Student: The target is a UPF0235 protein from Strongyloididae: MRRSFLLGMKKNIKNKPLKVKEAPTENQTGPIVKNPDGTIVIKIHATPGAKKNTILEIGDEEIRTQINSPPVDGKANDELISFFRDILDVKKSEIFIDKGLKSRNKLLVVNSPKYDVQTLKVKLYASLEK

The starting nanobody, numbered sequentially, is: QVQLQESGGGLVQAGGSLRLSCAASGNPDAFNNAGWYRQAPGKEREFVAAIVPGDHIIYADSVKGRFTISRDNAKNTVYLQMNSLKPEDTAVYYCASETEKYWGQGTQVTVSS

Modelled complex:
């Protein structure tokens, strides 16, 4: 560098330019992403104690969901899994909570040959109220 | 009852373009949730593109940047503009309403090298 050290650069030494990865698909950001093992993760903010199960919003980083269950972790988790299982029409063995069992911020894992990230998105968006 | 009819398929050279149309009759809201799918010989039907509630648009990775889905509500019609076509885009293309509840008859797209 040569030139001034200001660029210290973009706070980066020995710098390659910031590499834009070849078009990471939308699959790599947002509330629905692909795990390295090929399964799909849905990032959910779940609120128990609602009168019905509802996806309120598919946001930039999470899916806001209300669940018709008491605010007891086991029951809320069971109802959340059942709700998404019905929407996605997948088997019990194909969907589970990986992280967030005691948190409202949950990672729901889908391992089904029916879906890739894009087709799973289509299904979830279609479940929003018109 | 909803009926969907695709049109605009045909034979085109690689690198060329086609515009598919899908007209719906019987329900003016048929395309609140609309999609295009395709099936090549000997393969399973695969997702191509969709317009979903909130006017979000979703594309399969294989067609991003080349295909554009659009909707004309006044004509109750969904379109698929296909540019930079490749031989691997050869398939029967189907439009679908309400997330695969209703399907059209299909239109053949053949891309020659």
């Amino acid at each position: 560098m040569r030139r001034s050290f200001l660029l210290g650069m973009k706070k980066n030494i020995k710098n390659k330019p910031l590499k834009v990865k070849e078009a990471p698909t939308e699959n790599q950001t947002g509330p629905i992403v692909k795990n390295p093992d090929g399964t799909i993760v849905i990032k959910i903010h779940a609120t128990p104690g609602a009168k019905k199960n509802t996806i309120l919003e598919i946001g930039d980083e999470e899916i806001r969901t209300q669940i018709n269950s008491p605010p007891v972790d086991g029951k809320a988790n069971d109802e959340l899994i059942s709700f998404f299982r019905d929407i996605l029409d997948v088997k019990k063995s194909e969907i589970f909570i990986d992280k967030g069992l005691k948190s409202r911020n949950k990672l729901l894992v889908v391992n089904s040959p029916k879906y890739d990230v894009q087709t799973l998105k289509v299904k979830l968006y279609a479940s929003l109220e018109k | 009852q909803v009926q969907l009819q695709e049109s605009g398929g045909g034979l085109v050279q690689a690198g060329g373009s086609l515009r598919l149309s899908c007209a719906a009759s019987g329900n003016p809201d048929a395309f609140n949730n609309a999609g295009w799918y395709r099936q090549a010989p000997g393969k399973e039907r695969e997702f191509v593109a969709a317009i979903v509630p909130g006017d979000h648009i979703i594309y399969a990775d294989s067609v991003k940047g080349r295909f554009t889905i659009s909707r004309d509500n006044a004509k109750n019609t969904v379109y698929l503009q296909m540019n930079s076509l490749k031989p691997e885009d050869t398939a029967v293309y189907y439009c679908a309403s309400e997330t695969e509840k209703y399907w059209g008859q299909g239109t053949q797209v053949t891309v020659s090298s």

Tutor: All structures and binding effects here are computed predictions, not experimental measurements.

Student: In the first trial, do P to L at position 53 and I to R at position 58 help or harm binding?

Tutor: They harm predicted binding greatly. In the binder's CDR2, P53 rests on target A126, and I58 on target Q118, K121 and V122, all helical residues. The variant has no reliable pose. Arginine beside K121 may be repelled, but either replacement could be responsible.

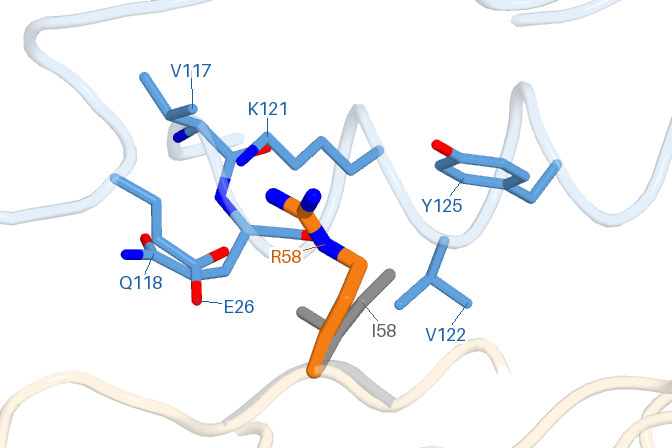
I to R at position 58, overlaid on the earlier pose near target Q118, K121 and V122, with the old side chain gray, the new orange and target residues blue. Only one of the repeated predictions is pictured each time, with dashes for its possible hydrogen bonds; the text goes by what most predictions agree on, which may be fewer bonds.

Student: Do I to V at position 58 and Y to E at position 59 improve affinity?

Tutor: No, predicted affinity drops, again without a trustworthy pose. Binder Y59 only grazes target Q118, so shortening the well-packed I58 is the likelier cause.

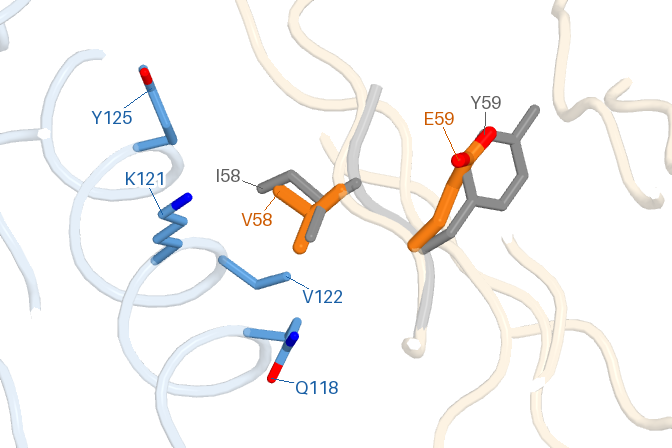
I to V at position 58 and Y to E at position 59, near target Q118, K121 and V122.

Student: Does I to V at position 58 do anything alone?

Tutor: Yes, it greatly weakens predicted binding, and no dependable pose emerges. Valine is just one carbon smaller, suggesting that the binder needs isoleucine's reach to cover target Q118, K121 and V122. The starting design remains the running best.

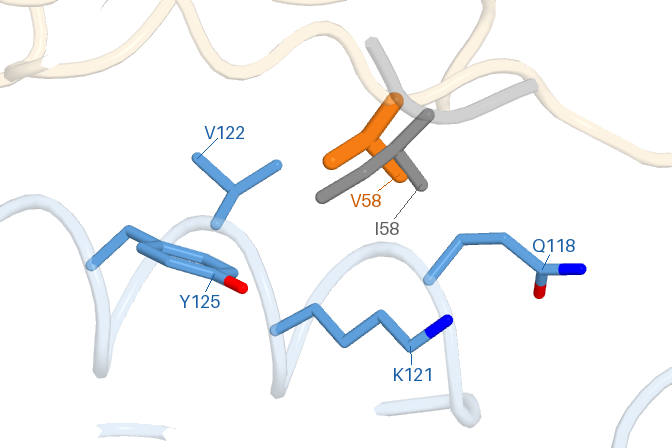
I to V at position 58, near target Q118, K121 and V122.

Student: Do N to R at position 32 and I to S at position 57 help or harm?

Tutor: They help predicted binding, and become the running best. In CDR1, N32 hardly reaches target K130, whereas R32 lies against it and hydrogen-bonds to the target's L128 backbone. Position 57 makes no lasting contact either way, so arginine plausibly contributes more, though it is not isolated. Elsewhere, binder E98 gains packing on target V122, while some CDR2 contacts fade.

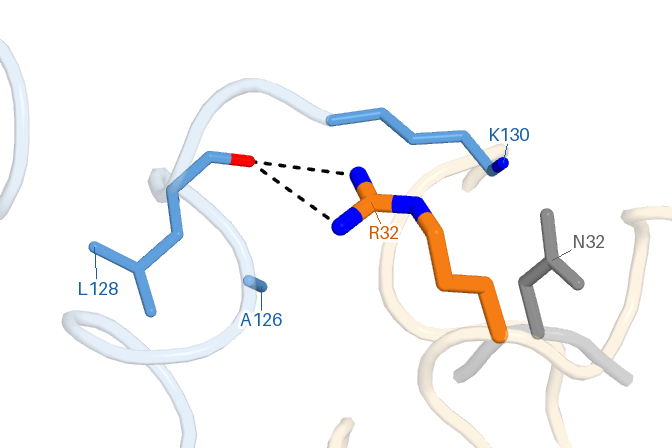
N to R at position 32, near target A126, L128 and K130.

Student: Is affinity improved by G to R at position 54 and T to Y at position 99?

Tutor: No, computed affinity drops. Binder G54 has no stable contact, and R54 merely brushes target L56 and L128. In CDR3, Y99 skims target A126, as threonine does. The added bulk finds little to hold, the pose shifts, and framework D61 loses its hydrogen bond to target Q118.

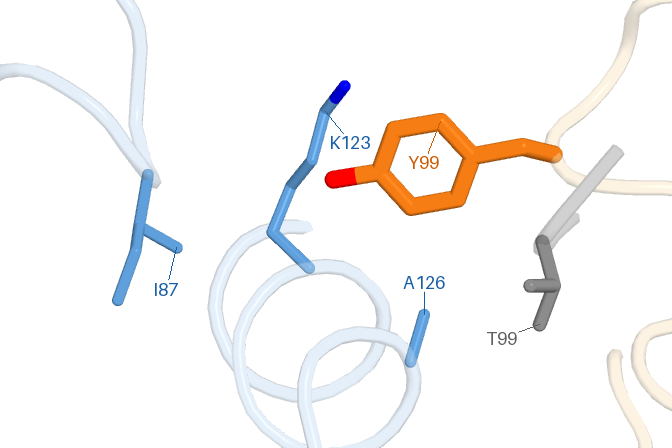
T to Y at position 99, near target K123 and A126.

Student: Do R to K at position 32 and E to K at position 98 affect binding at all?

Tutor: Yes, they sharply weaken it in the prediction. The pose moves, and binder K32 lies against target E129, without arginine's backbone hydrogen bond. Binder K98 loses glutamate's contact with target V122. Lysine's more limited hydrogen bonding could matter, as could reversing a charge near this lysine-rich surface.

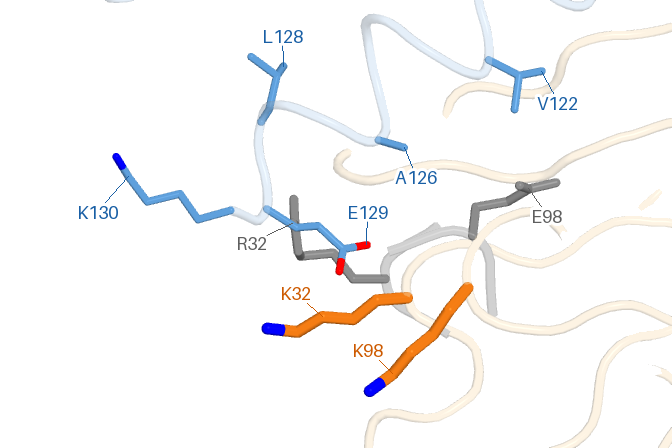
R to K at position 32 and E to K at position 98, near target V122, L128 and E129.

Student: Tell me whether H to K at position 56 and T to Y at position 99 help or harm.

Tutor: They harm predicted binding here. Binder K56 turns a faint contact with target Y125 into a hydrogen bond, and Y99 spreads over target V122, A126 and E129. But the pose shifts, separating binder R32, A50 and D61 from target K130, V122 and Q118, respectively. Those losses apparently outweigh the gains.

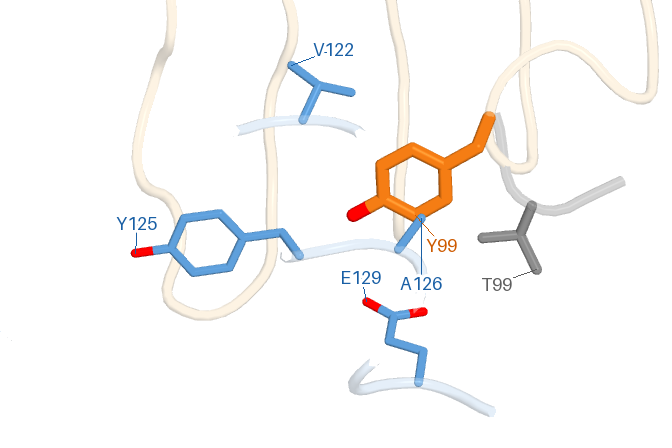
T to Y at position 99, with the old binder overlaid on the new pose, near target V122, A126 and E129.

Student: Does affinity rise with R to V at position 32 and N to E at position 33?

Tutor: No, predicted affinity falls steeply, with no credible pose. Valine cannot reproduce arginine's hydrogen bond to the target's L128 backbone. Glutamate brings a charge where binder N33 grazes target Y125 and A126, a largely nonpolar patch. Either could be costly.

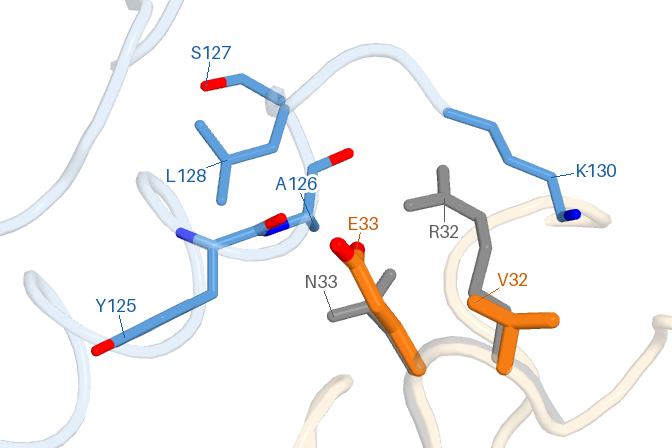
R to V at position 32 and N to E at position 33, overlaid on the earlier pose near target Y125, A126 and L128.

Student: Does N to V at position 33 change binding?

Tutor: Yes, it strengthens predicted binding and joins the running best. Where asparagine only skims target Y125 and A126, valine sits snugly against both. A compact hydrophobic group probably suits that ring and methyl group better than a polar amide.

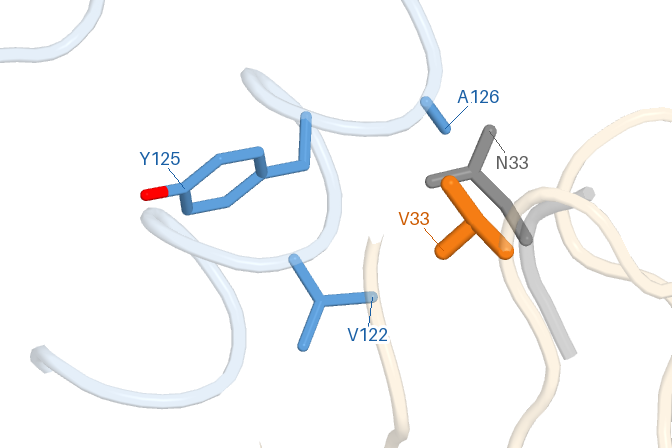
N to V at position 33, near target Y125 and A126.

Student: Do D to Q at position 29 and Y to E at position 59 help or harm?

Tutor: Neither, really: predicted binding is about level, and the running best stays. Binder D29 forms a salt bridge with target K130, which Q29 gives up, while position 59 still just brushes target Q118. The bridge seems dispensable, perhaps because water competes for exposed charges.

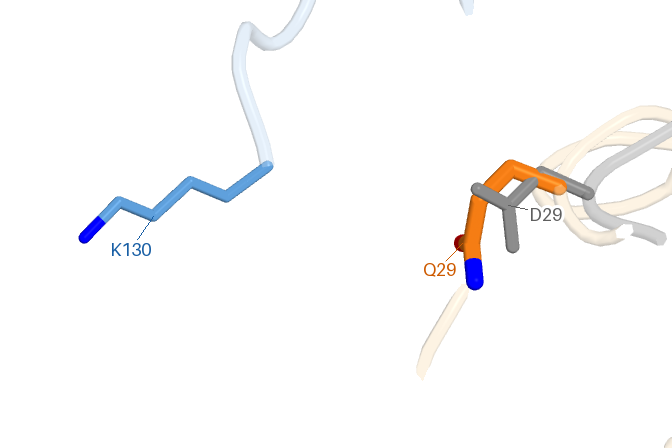
D to Q at position 29, near target K130.

Student: Do R to M at position 32 and I to L at position 58 improve affinity?

Tutor: No, modelled affinity drops. Binder M32 packs against target K130, which R32 touches only lightly in the running best. L58 keeps target Q118 and K121 but misses V122, and binder A50 and D61 lose their contacts too. Leucine's different branching may fit less well, though methionine could share the blame.

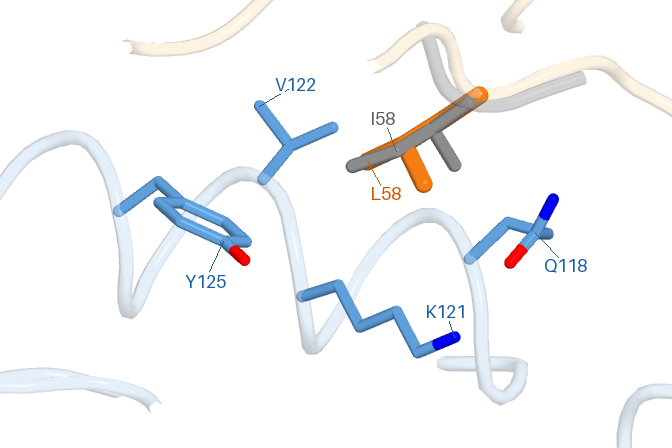
I to L at position 58, near target Q118, K121 and V122.

Student: Is there any effect from V to F at position 33 and P to F at position 53?

Tutor: Yes, predicted binding is much weaker. Binder F33 adds target V122 to valine's contacts, and F53 covers target Y125, L128 and E129, where proline only grazes Y125. Yet the pose moves, breaking binder D29's salt bridge, A50's packing and D61's hydrogen bond. The rings may be too bulky together.

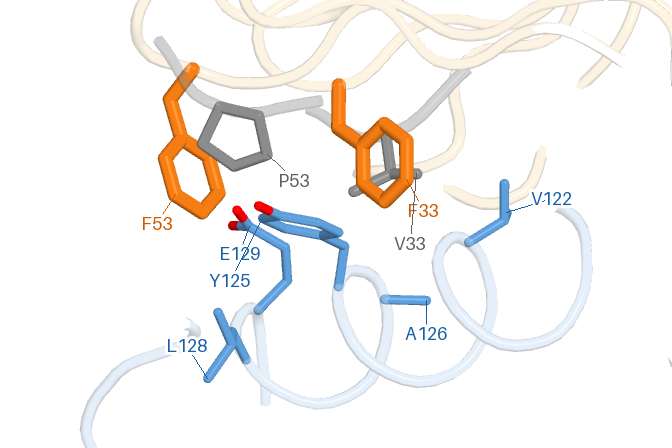
V to F at position 33 and P to F at position 53, near target V122, Y125 and L128.

Student: Do V to N at position 33 and V to P at position 52 help or harm?

Tutor: They harm predicted binding severely. Restoring binder N33 keeps contact with target A126 but loses Y125, and binder D29's salt bridge goes. P52 meets target Y125 as valine does. Proline might strain CDR2, but the contacts alone don't explain so large a fall.

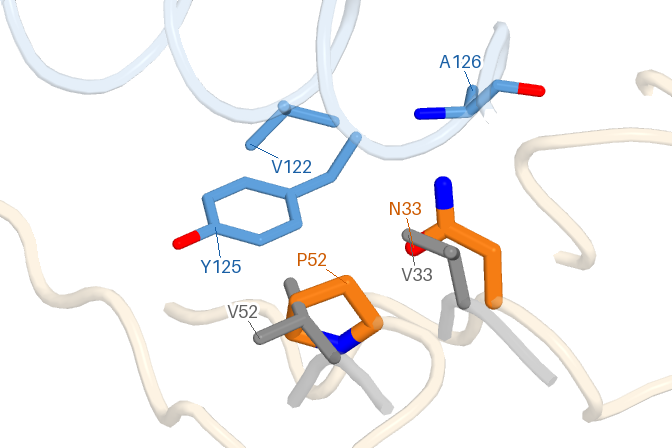
V to N at position 33 and V to P at position 52, near target Y125 and A126.

Student: With binder V33 present, do H to K at position 56 and T to Y at position 99 improve affinity?

Tutor: Yes, predicted affinity improves, and both enter the running best. Neither old residue has a persistent contact here. Binder K56 hydrogen-bonds to target Y125, and Y99 lays its broad ring against target V122, K123 and A126. Binder D29 and E98 lose contacts, but A50 and D61 hold. This same pair fares worse with N33, so valine may steady the pose enough to accommodate it.

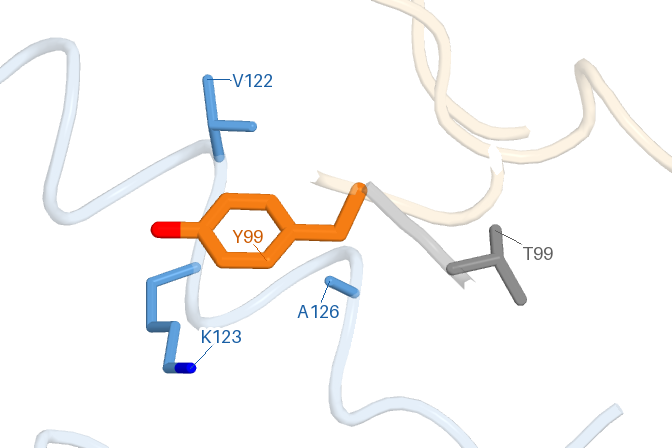
T to Y at position 99, near target V122, K123 and A126.

Student: Do I to M at position 58 and Y to F at position 59 do anything to binding?

Tutor: Yes, they weaken it in the prediction. Binder M58 keeps isoleucine's partners and adds target Y125, while F59, like tyrosine, scarcely meets target Q118. Binder R32 gains a hydrogen bond to Y125's backbone, but D61 loses its bond to Q118. Flexible methionine may brace this region less well.

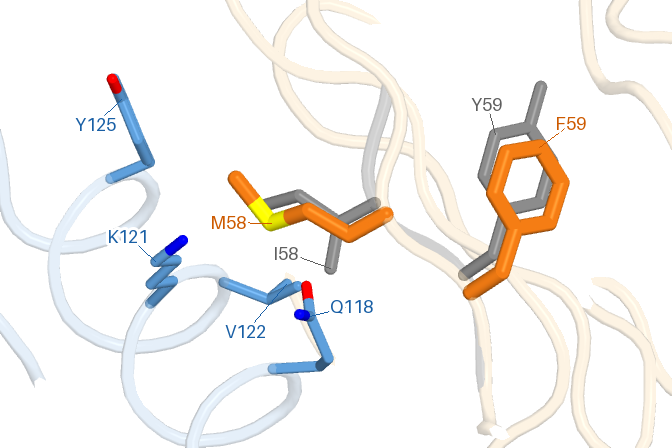
I to M at position 58 and Y to F at position 59, near target Q118, V122 and Y125.

Student: Do A to R at position 50 and V to R at position 52 help or harm?

Tutor: They harm predicted binding greatly, leaving no convincing pose. Binder A50 sits against target V122, and V52 against target Y125. Long, charged side chains probably cannot fit these close, nonpolar contacts.

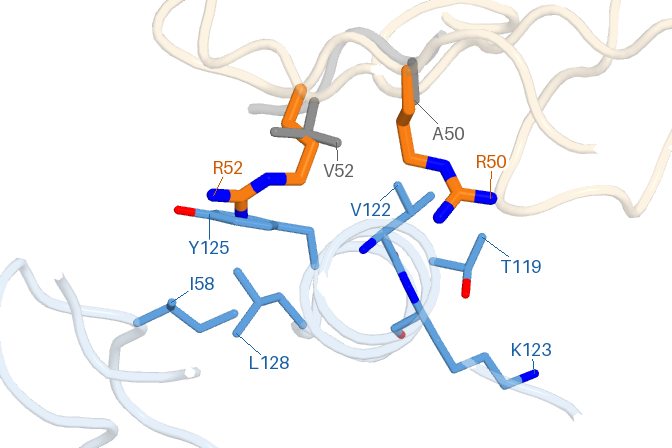
A to R at position 50 and V to R at position 52, overlaid on the earlier pose near target V122 and Y125.

Student: Does affinity improve with I to L at position 58 and Y to R at position 99?

Tutor: No, predicted affinity is about steady, so neither is kept. Binder L58 again misses target V122. R99 trades tyrosine's packing on target V122 and K123 for hydrogen bonds to the target backbone at A126 and L128. The pose shifts, binder A50 and D61 lose contacts, and Y59 and E98 gain some. Gains and losses may cancel.

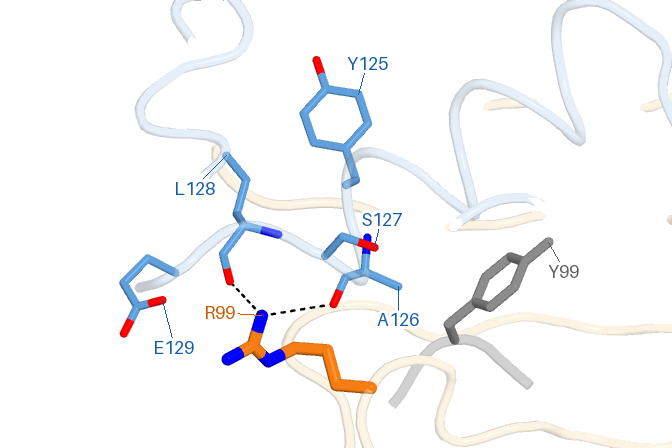
Y to R at position 99, with the old binder overlaid on the new pose, near target A126 and L128.

Student: Which design is best overall?

Tutor: The one carrying R32, V33, K56, S57 and Y99, predicted to bind far better than the start, with a confidently modelled interface: QVQLQESGGGLVQAGGSLRLSCAASGNPDAFRVAGWYRQAPGKEREFVAAIVPGDKSIYADSVKGRFTISRDNAKNTVYLQMNSLKPEDTAVYYCASEYEKYWGQGTQVTVSS

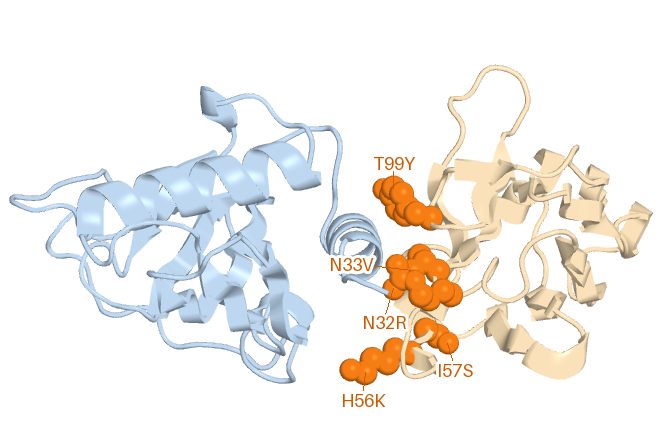
The whole final complex, with the target pale blue, the binder pale orange and side chains differing from the start as orange spheres.

Student: What does this target want from a binder?

Tutor: The predictions favor close packing along the target's helix from Q118 to A126. Binder F47, A50 and I58 surround target V122, with isoleucine looking the best fit at 58. Compact, nonpolar V33, V52 and P53 cover target Y125 and A126. With V33 present, Y99 and hydrogen-bonding K56 are favored as a pair.

At the edges, binder R32 reaches the target backbone at A126 and L128, D61 hydrogen-bonds to target Q118, and K64 forms a salt bridge with target E26.

The predictions discourage shortening binder I58, placing charges in the nonpolar center, or putting large rings at both 33 and 53. Extra contacts often fail to pay when the binder loses its existing hold on target V122 and Q118.